# Fitting a nanobody to the acidic face of a YozE protein

Aspartates pose a problem for any binder: they are comfortable in water, and covering them carries a cost that new interactions must repay. This site on a YozE family protein from Lysinibacillus combines several aspartates with nonpolar and aromatic side chains, spread over helices and loops. Our binder is a nanobody with three recognition loops, CDR1 to CDR3.

Target sequence: MTFKKWIQQFINEDSPRGDLAVDVRDDAPFPNSKIYREIYDYLSRVGASELYMQSFYRAWKTYKGEIK

Starting nanobody: EVQLLESGGGLVQAGDSLRLSCAASGRSIQGRARGWFRQAPGKEREFVAAIKGIRGNTYYADSVKGRFTISRDNAKNTVYLQMNSLKPEDTAIYYCAANLRGSYDTVFIAEGYDYWGQGTQVTVSS

Folding the sequences together gives this model.
């Protein structure tokens, strides 16, 4: 399961990862990837702020811990 | 929890420009839909402009296309409405709005937004 698919379960959560989930759902070019660097590079290229990147990193740590 | 605060309204003459700001506090909502609506006395609140998504797609009411520009500063969690060539019919209270958890997948109607600012008055004299 890619990060893009995994994050969708949080779409109703009132939290930074819930906000990210909705953003990812609405962003067709968002990388359908299991690779942190690919997603990070995409977010950096489209102008994600440092705070937005911190929200991504926290969600990524949970994703990595849940995917075997 | 998010709070929205508009600023930059005022009294100007027809043909002038103004720039409205909408700062969001609480957390980064960079990719969420942010919109501007306006309400003139005796009229219903109407859509003006919106910006949505990680890539920042923009949307405008026909009445403001070519005159108004919505933009954002992701580092400040702030959206802007640059209003050029202002007309007396642009006179209204301008509200910013955000859709964090709203049920509608549209930027064009007020029901698509679940957080609202208190509004800033823009008055354009002839």
């Amino acid at each position: 399961m890619t990060f893009k698919k995994w994050i969708q379960q949080f779409i109703n959560e009132d939290s930074p990862r819930g906000d990210l989930a909705v953003d990812v759902r609405d962003d067709a070019p968002f990388p359908n990837s299991k690779i942190y660097r690919e997603i990070y590079d995409y977010l950096s290229r489209v102008g994600a702020s440092e705070l937005y990147m911190q929200s991504f990193y926290r969600a990524w740590k949970t994703y990595k811990g849940e995917i075997k | 929890e998010v709070q929205l605060l508009e600023s930059g309204g005022g009294l100007v003459q027809a043909g002038d420009s103004l720039r409205l700001s909408c700062a969001a506090s609480g957390r980064s909502i960079q990719g969420r839909a942010r919109g501007w609506f306006r309400q003139a006395p005796g009229k219903e609140r109407e859509f003006v402009a919106a910006i949505k998504g990680i890539r920042g797609n923009t949307y405008y009411a026909d009445s403001v296309k070519g005159r108004f520009t919505i933009s954002r500063d992701n580092a400040k969690n702030t959206v802007y409405l640059q209003m050029n060539s202002l007309k007396p019919e642009d006179t209204a209270i301008y509200y910013c709005a955000a859709n964090l958890r709203g049920s509608y997948d549209t930027v064009f109607i007020a029901e698509g937004y679940d957080y609202w600012g208190q509004g800033t008055q823009v008055t354009v004299s002839s």

Residues are numbered sequentially along each chain, without an antibody numbering scheme. Every structure and binding effect here is computed rather than measured. All replacements are in the binder, and each mutant is built on and compared with the current lead, initially the starting nanobody.

## R27S, S28Q, R55H and D105L

Do these replacements sacrifice predicted binding strength?

Prediction: Yes, strength is sacrificed. In the lead, binder R27 forms salt bridges with target D14 and D19, and binder R55 with target D27. Binder S28 only grazes the surface, while D105 sits near the like-charged target D26. The mutant has no reliable pose. Losing both arginines plausibly outweighs any relief from repulsion.

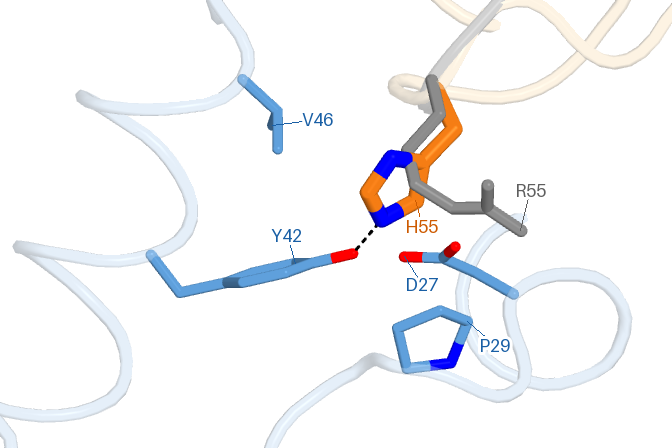
R55H near target D27, P29, Y42 and V46, with the old side chain gray, the new one orange and target residues blue. The close-ups each come from a single predicted structure, whose polar contacts are dashed; some don't hold up in repeat predictions, and the text doesn't count them.

## I54L

Is I54L a gain-of-affinity substitution in the model?

Prediction: Yes, affinity improves. In CDR2, isoleucine packs against target D23, D27, F30, L43 and V46. Leucine keeps the first three and trades the others for Y52. Branching farther from the backbone may fit this partly nonpolar surface better, even though binder Q30 loses its hydrogen bond to target G47. This becomes the current lead.

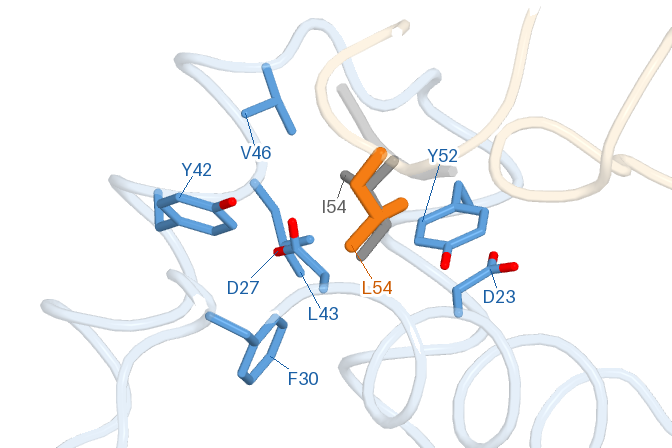
I54L among target D23, D27, F30, L43, V46 and Y52.

## G31H and L54Y

Does this pair hurt predicted binding?

Prediction: Yes, it hurts badly. Binder G31, in CDR1, hydrogen-bonds to target D23 through its backbone, and L54 packs against that same aspartate. Enlarging both may overcrowd the spot, though the mutant yields no trustworthy pose to check.

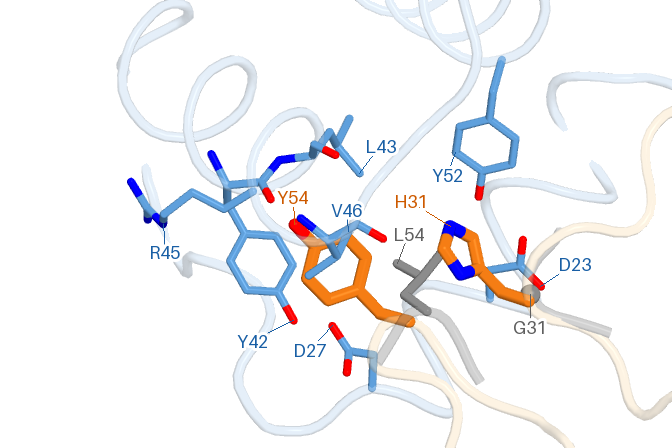
L54Y and G31H overlaid on the lead's pose, near target D23, D27 and Y52.

## S28T, I29L, G102A and S103T

After these replacements, how well is the nanobody expected to bind?

Prediction: Probably better than before. Binder position 28 still only brushes the target, now at L51 in place of Y52, and the other three make no lasting contact before or after. Binder Q30 regains its hydrogen bond to the target G47 backbone. Subtle loop reshaping could be responsible, but no single replacement can take credit. All four carry forward.

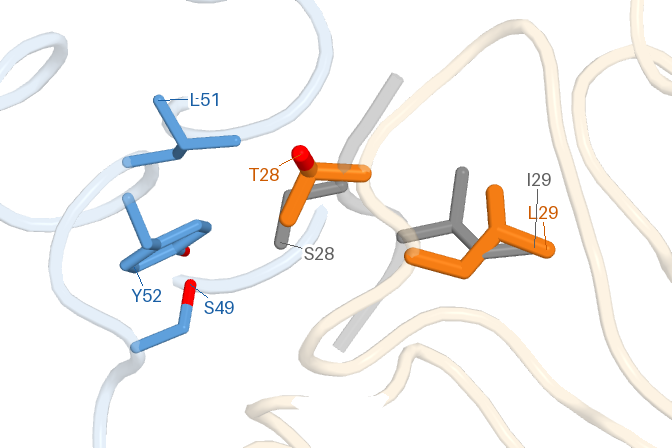
S28T and I29L beside target S49, L51 and Y52.

## L54P and R55K

Do these CDR2 replacements reduce predicted affinity?

Prediction: Yes, sharply. The lead's L54 nestles against target F30 and Y52, while its R55 pairs with target D27 and rests on P29. No dependable pose emerges for the mutant. Proline restricts the backbone and lysine reshapes the charged tip, so either could be disruptive.

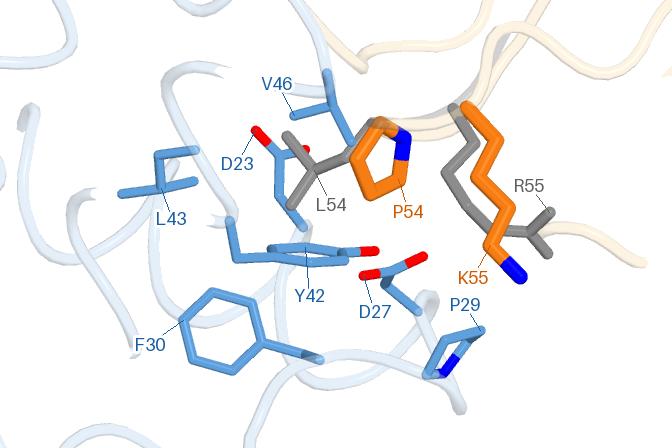
L54P and R55K overlaid on the lead's pose, near target D27, P29 and F30.

## R27Y

I only have budget for mutants predicted to improve binding. Does R27Y qualify?

Prediction: It doesn't; binding drops steeply. Arginine in CDR1 bridges target D14 and D19, whereas neutral tyrosine only hydrogen-bonds to and packs against D19. Binder G31 also loses its bond to target D23. Binder R101 picks up a salt bridge to D19, apparently too little compensation for a well-placed charge.

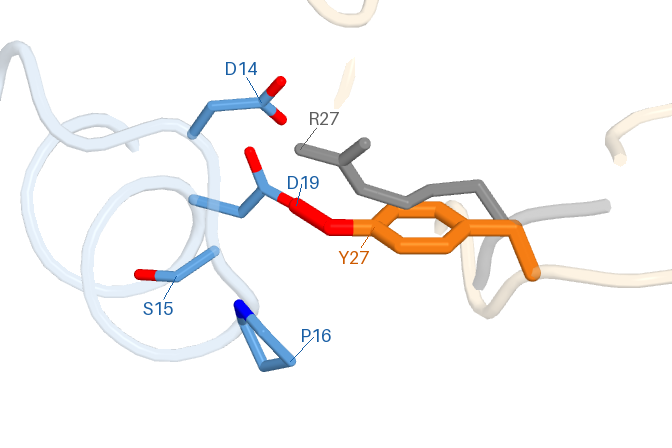
R27Y beside target D14, S15, P16 and D19.

## R32H

Does R32H sacrifice predicted binding strength?

Prediction: Yes, a great deal of it. This CDR1 arginine lies against target V22 and forms a salt bridge with D23. Histidine is shorter and mostly uncharged at neutral pH, which may explain why the model cannot place the mutant convincingly.

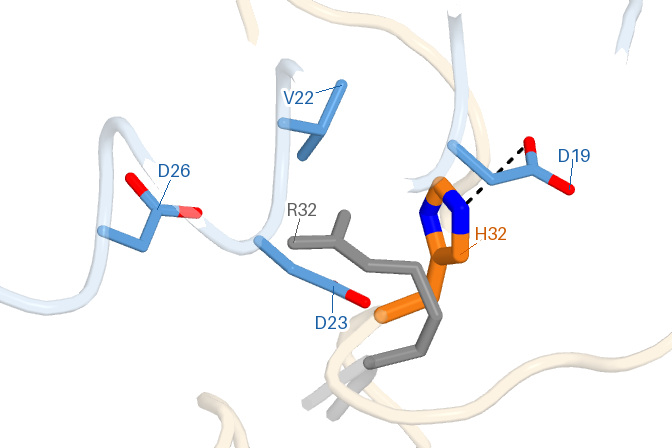
R32H near target D19, V22, D23 and D26.

## T28E and R32I

Is this a gain-of-affinity pair in the model?

Prediction: No, it greatly reduces affinity. Binder T28 skims target D19, S49 and L51, so glutamate could bring like charges together. Isoleucine might suit target V22 but cannot replace R32's salt bridge to D23. With the pose uncertain, both explanations remain inferences.

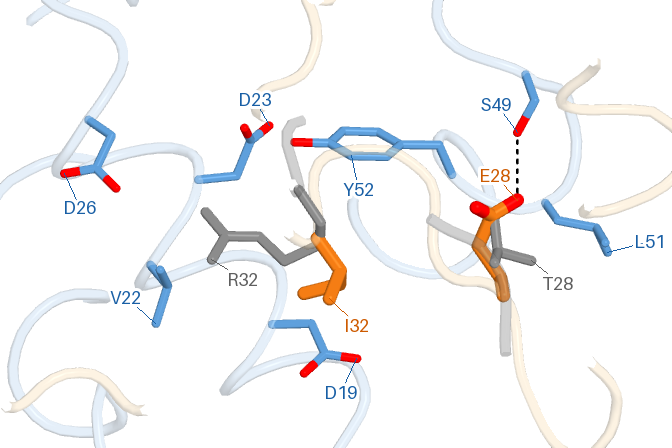
T28E and R32I near target D19, V22, D23 and L51.

## T28S and Q30F

Does this CDR1 pair hurt predicted binding?

Prediction: Yes, it hurts. Binder Q30 hydrogen-bonds to the backbone of target G47 and S49 and packs against A48 and Y52. Phenylalanine gives up those bonds but extends the packing to V46 and G47. Serine at binder 28, like threonine, makes only glancing contact. The loss could come from either replacement.

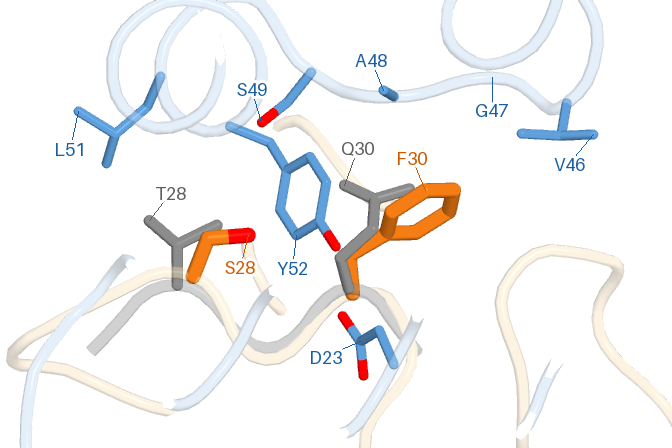
Q30F and T28S beside target V46, G47, A48, S49 and Y52.

## R32G, K52S, R55Y and R101Y

After these replacements, how well is the nanobody expected to bind?

Prediction: Probably far less well. Binder R32 and R55 give up the charges that pair with target D23 and D27. Binder K52 hardly reaches target D26, and R101 has no persistent contact. No convincing pose remains, plausibly because so much positive charge disappears opposite an acidic surface.

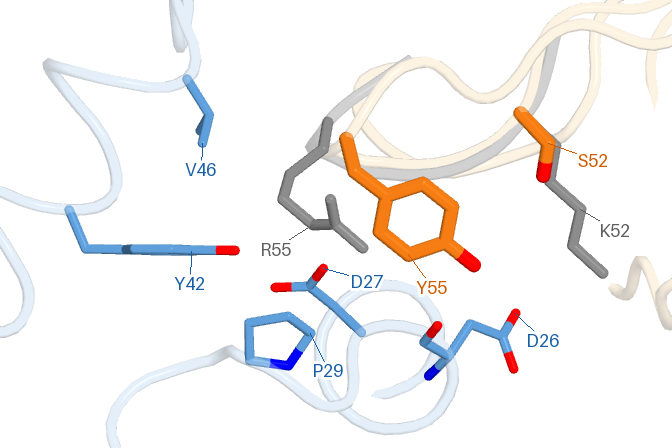
R55Y and K52S overlaid on the lead's pose, near target D26, D27 and P29.

## G31L, K52D, L54P and D105E

Does this set reduce predicted affinity?

Prediction: Yes, severely. Binder G31 and L54, both touching target D23, become bulkier and more rigid respectively. K52D puts an acid near target D26, and D105E keeps one there. Crowding and repulsion are both plausible, but the model settles on no pose.

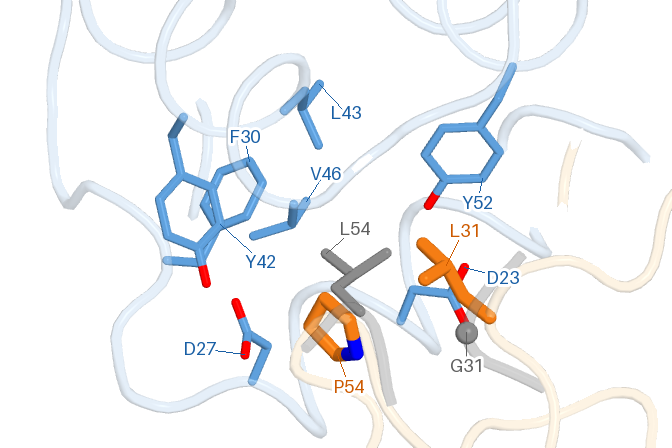
L54P and G31L overlaid on the lead's pose, near target D23, D27 and F30.

## R55Y and R101H

My budget covers only predicted improvements. Does this pair qualify?

Prediction: It doesn't; binding falls a long way. Tyrosine at binder 55 merely brushes target D27, Y42 and V46, losing arginine's salt bridge and its packing on P29. Binder 101 has no stable contact either way, making position 55 the likelier cause. Binder K52 does settle closer against target D26.

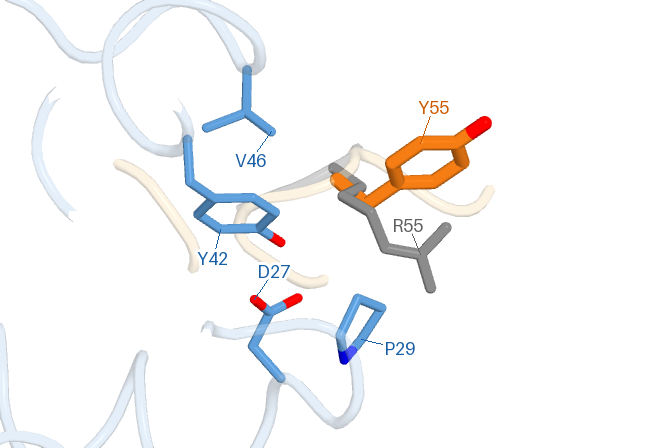
R55Y near target D27, P29, Y42 and V46.

## G31D and L54V

Do these replacements sacrifice predicted binding strength?

Prediction: Yes, heavily. Aspartate introduces negative charge where binder G31 bonds to target D23, and valine may be too short to reproduce leucine's packing on target F30 and Y52. The mutant lacks a credible pose, and the two effects cannot be separated.

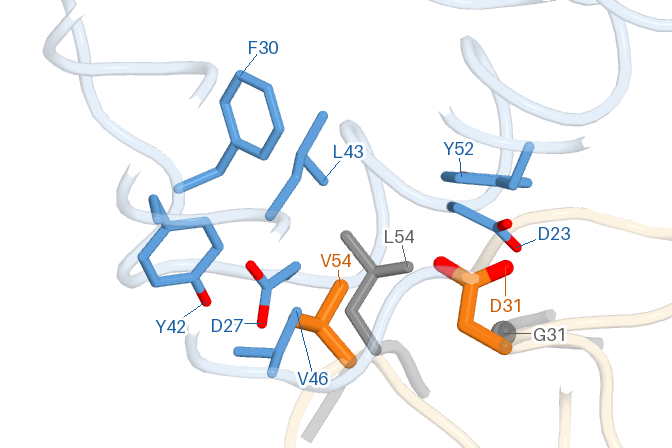
L54V and G31D overlaid on the lead's pose, near target D23, F30 and Y52.

## R55K

Is R55K a gain-of-affinity substitution in the model?

Prediction: No, affinity falls sharply. Lysine keeps the charge, yet no reliable pose survives. Arginine's longer reach and flat guanidinium group may be what let it engage target D27 and P29 together. This also means the earlier L54P and R55K result cannot be pinned on proline.

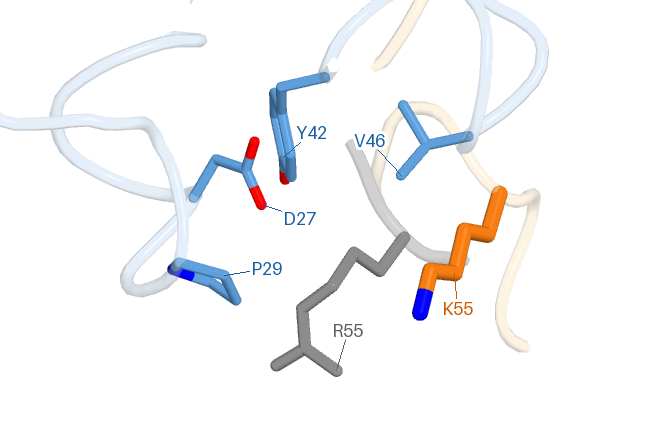
R55K near target D27, P29, Y42 and V46.

## Q30W and R32K

Does this pair hurt predicted binding?

Prediction: Yes, it hurts. Tryptophan swaps glutamine's hydrogen bonds for packing across target V46, G47, A48 and Y52. Lysine preserves the contacts with target V22 and D23 and adds D19. However, binder G31 loses its bond to target D23, and binder L54 leaves target Y52, suggesting that the new side chains disturb their neighbors.

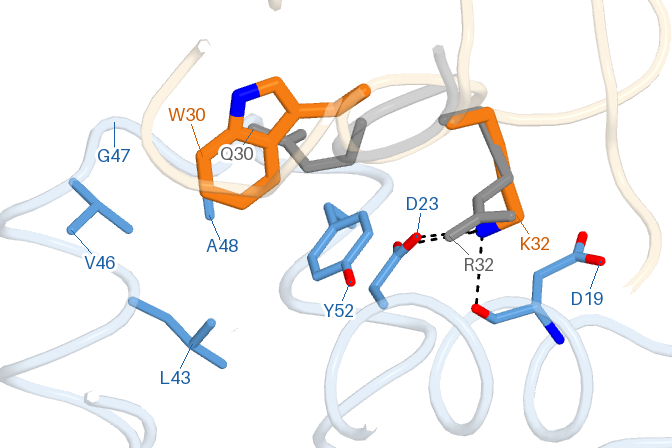
Q30W and R32K near target D19, D23, V46, A48 and Y52.

## Q30F and A33P

After these replacements, how well is the nanobody expected to bind?

Prediction: Probably far better. Phenylalanine again trades hydrogen bonds for packing on target V46, G47, A48 and Y52. Binder 33 makes no sustained contact as alanine or proline, but proline may stiffen CDR1 in a useful shape. Binder R32 gains a backbone bond to target D23 and R27 packs on target S15, while L54 leaves target Y52.

Q30F lost ground when paired with T28S, so its company seems to matter, although neither Q30F nor A33P is tested alone. Both enter the current lead.

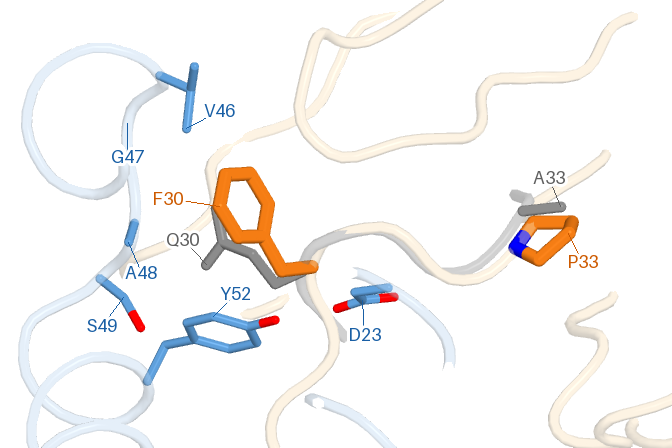
Q30F and A33P near target D23, V46, G47, A48 and Y52.

## R32F

Does R32F reduce predicted affinity?

Prediction: Yes, drastically. Binder R32 now forms its salt bridge with target D19, packs on V22 and bonds to D23 through its backbone. Phenylalanine offers a nonpolar surface but no charge, a likely reason that no well-defined pose appears.

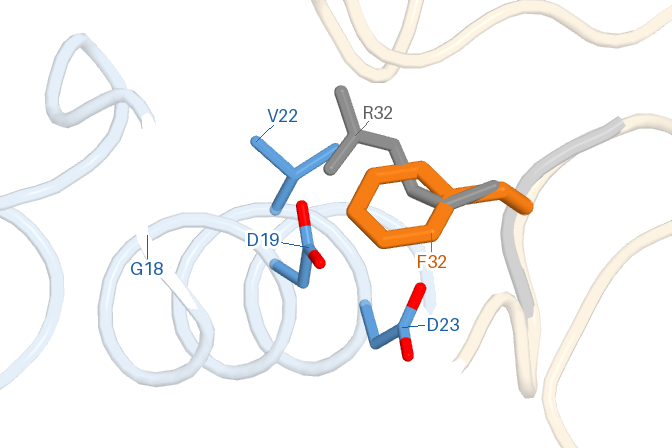
R32F overlaid on the lead's pose, near target G18, D19, V22 and D23.

## R32Q

With budget only for predicted improvements, does R32Q qualify?

Prediction: It doesn't; binding plunges. Glutamine can donate hydrogen bonds but cannot reproduce arginine's salt bridge to target D19, and the pose becomes unreliable. Polarity alone seems insufficient here.

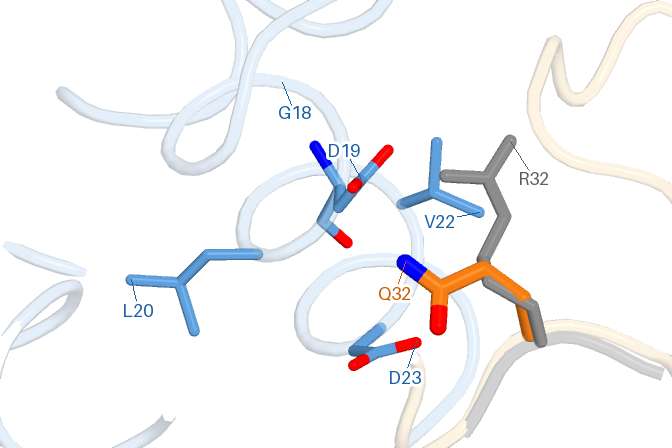
R32Q near target G18, D19, V22 and D23.

## T28S, R34F, R55L and T103D

Do these replacements sacrifice predicted binding strength?

Prediction: Yes, substantially. Binder T28 now packs on target L51 and Y52, and R55 on target P29, while R34 and T103 make no regular contact. The mutant cannot be placed with confidence. Losing threonine's methyl group and making the binder more negative could both contribute.

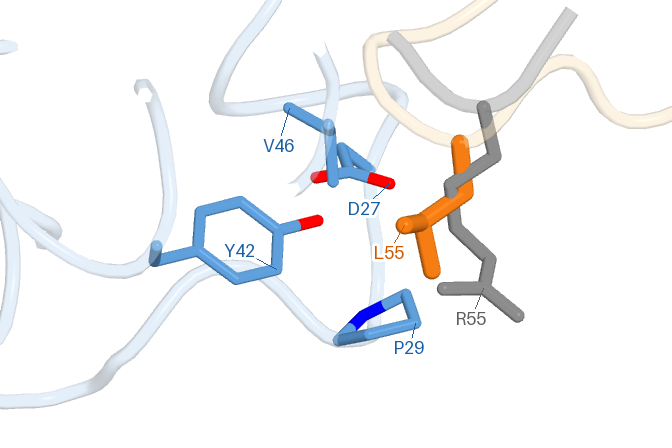
R55L near target D27, P29, Y42 and V46.

## What this target wants

The best design overall is the lead made with Q30F and A33P, which also carries S28T, I29L, I54L, G102A and S103T. It has a confidently modelled interface and is predicted to bind far better than the start.

Final nanobody: EVQLLESGGGLVQAGDSLRLSCAASGRTLFGRPRGWFRQAPGKEREFVAAIKGLRGNTYYADSVKGRFTISRDNAKNTVYLQMNSLKPEDTAIYYCAANLRATYDTVFIAEGYDYWGQGTQVTVSS

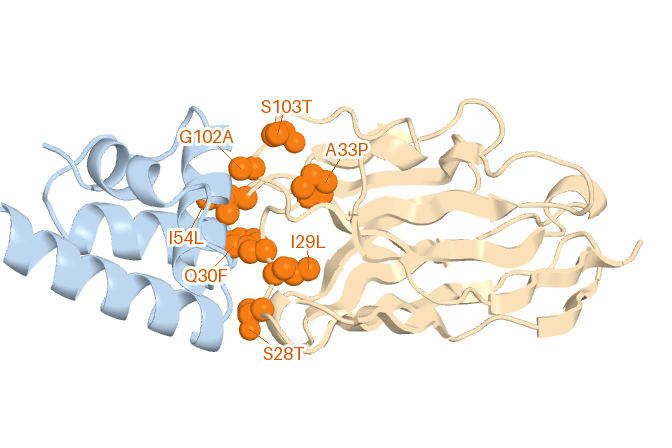
The final complex, with the target pale blue, the binder pale orange and side chains that differ from the start as orange spheres.

The predictions favor positive charge facing the aspartates: binder R27 for target D14 and D19, and R32 for target D19 and D23. They also favor arginine at binder 55, where even lysine fares poorly, although its final contact is only packing on target P29.

For packing, they favor leucine at binder 54 against target D23, D27 and F30, and phenylalanine at binder 30 against target V46 through A48 and Y52, in a loop that also carries T28 and P33. Hydrogen bonds complete the interface, from the backbones of binder G31 and A102 to target D23 and R25 respectively, and from framework N74 to the target G47 backbone.

The clearest thing to avoid is replacing the arginines at binder 27, 32 or 55. Side chains at binder 31, departures from leucine at 54 and added acids near the target's aspartates also look unfavorable, though that evidence comes only from combined replacements.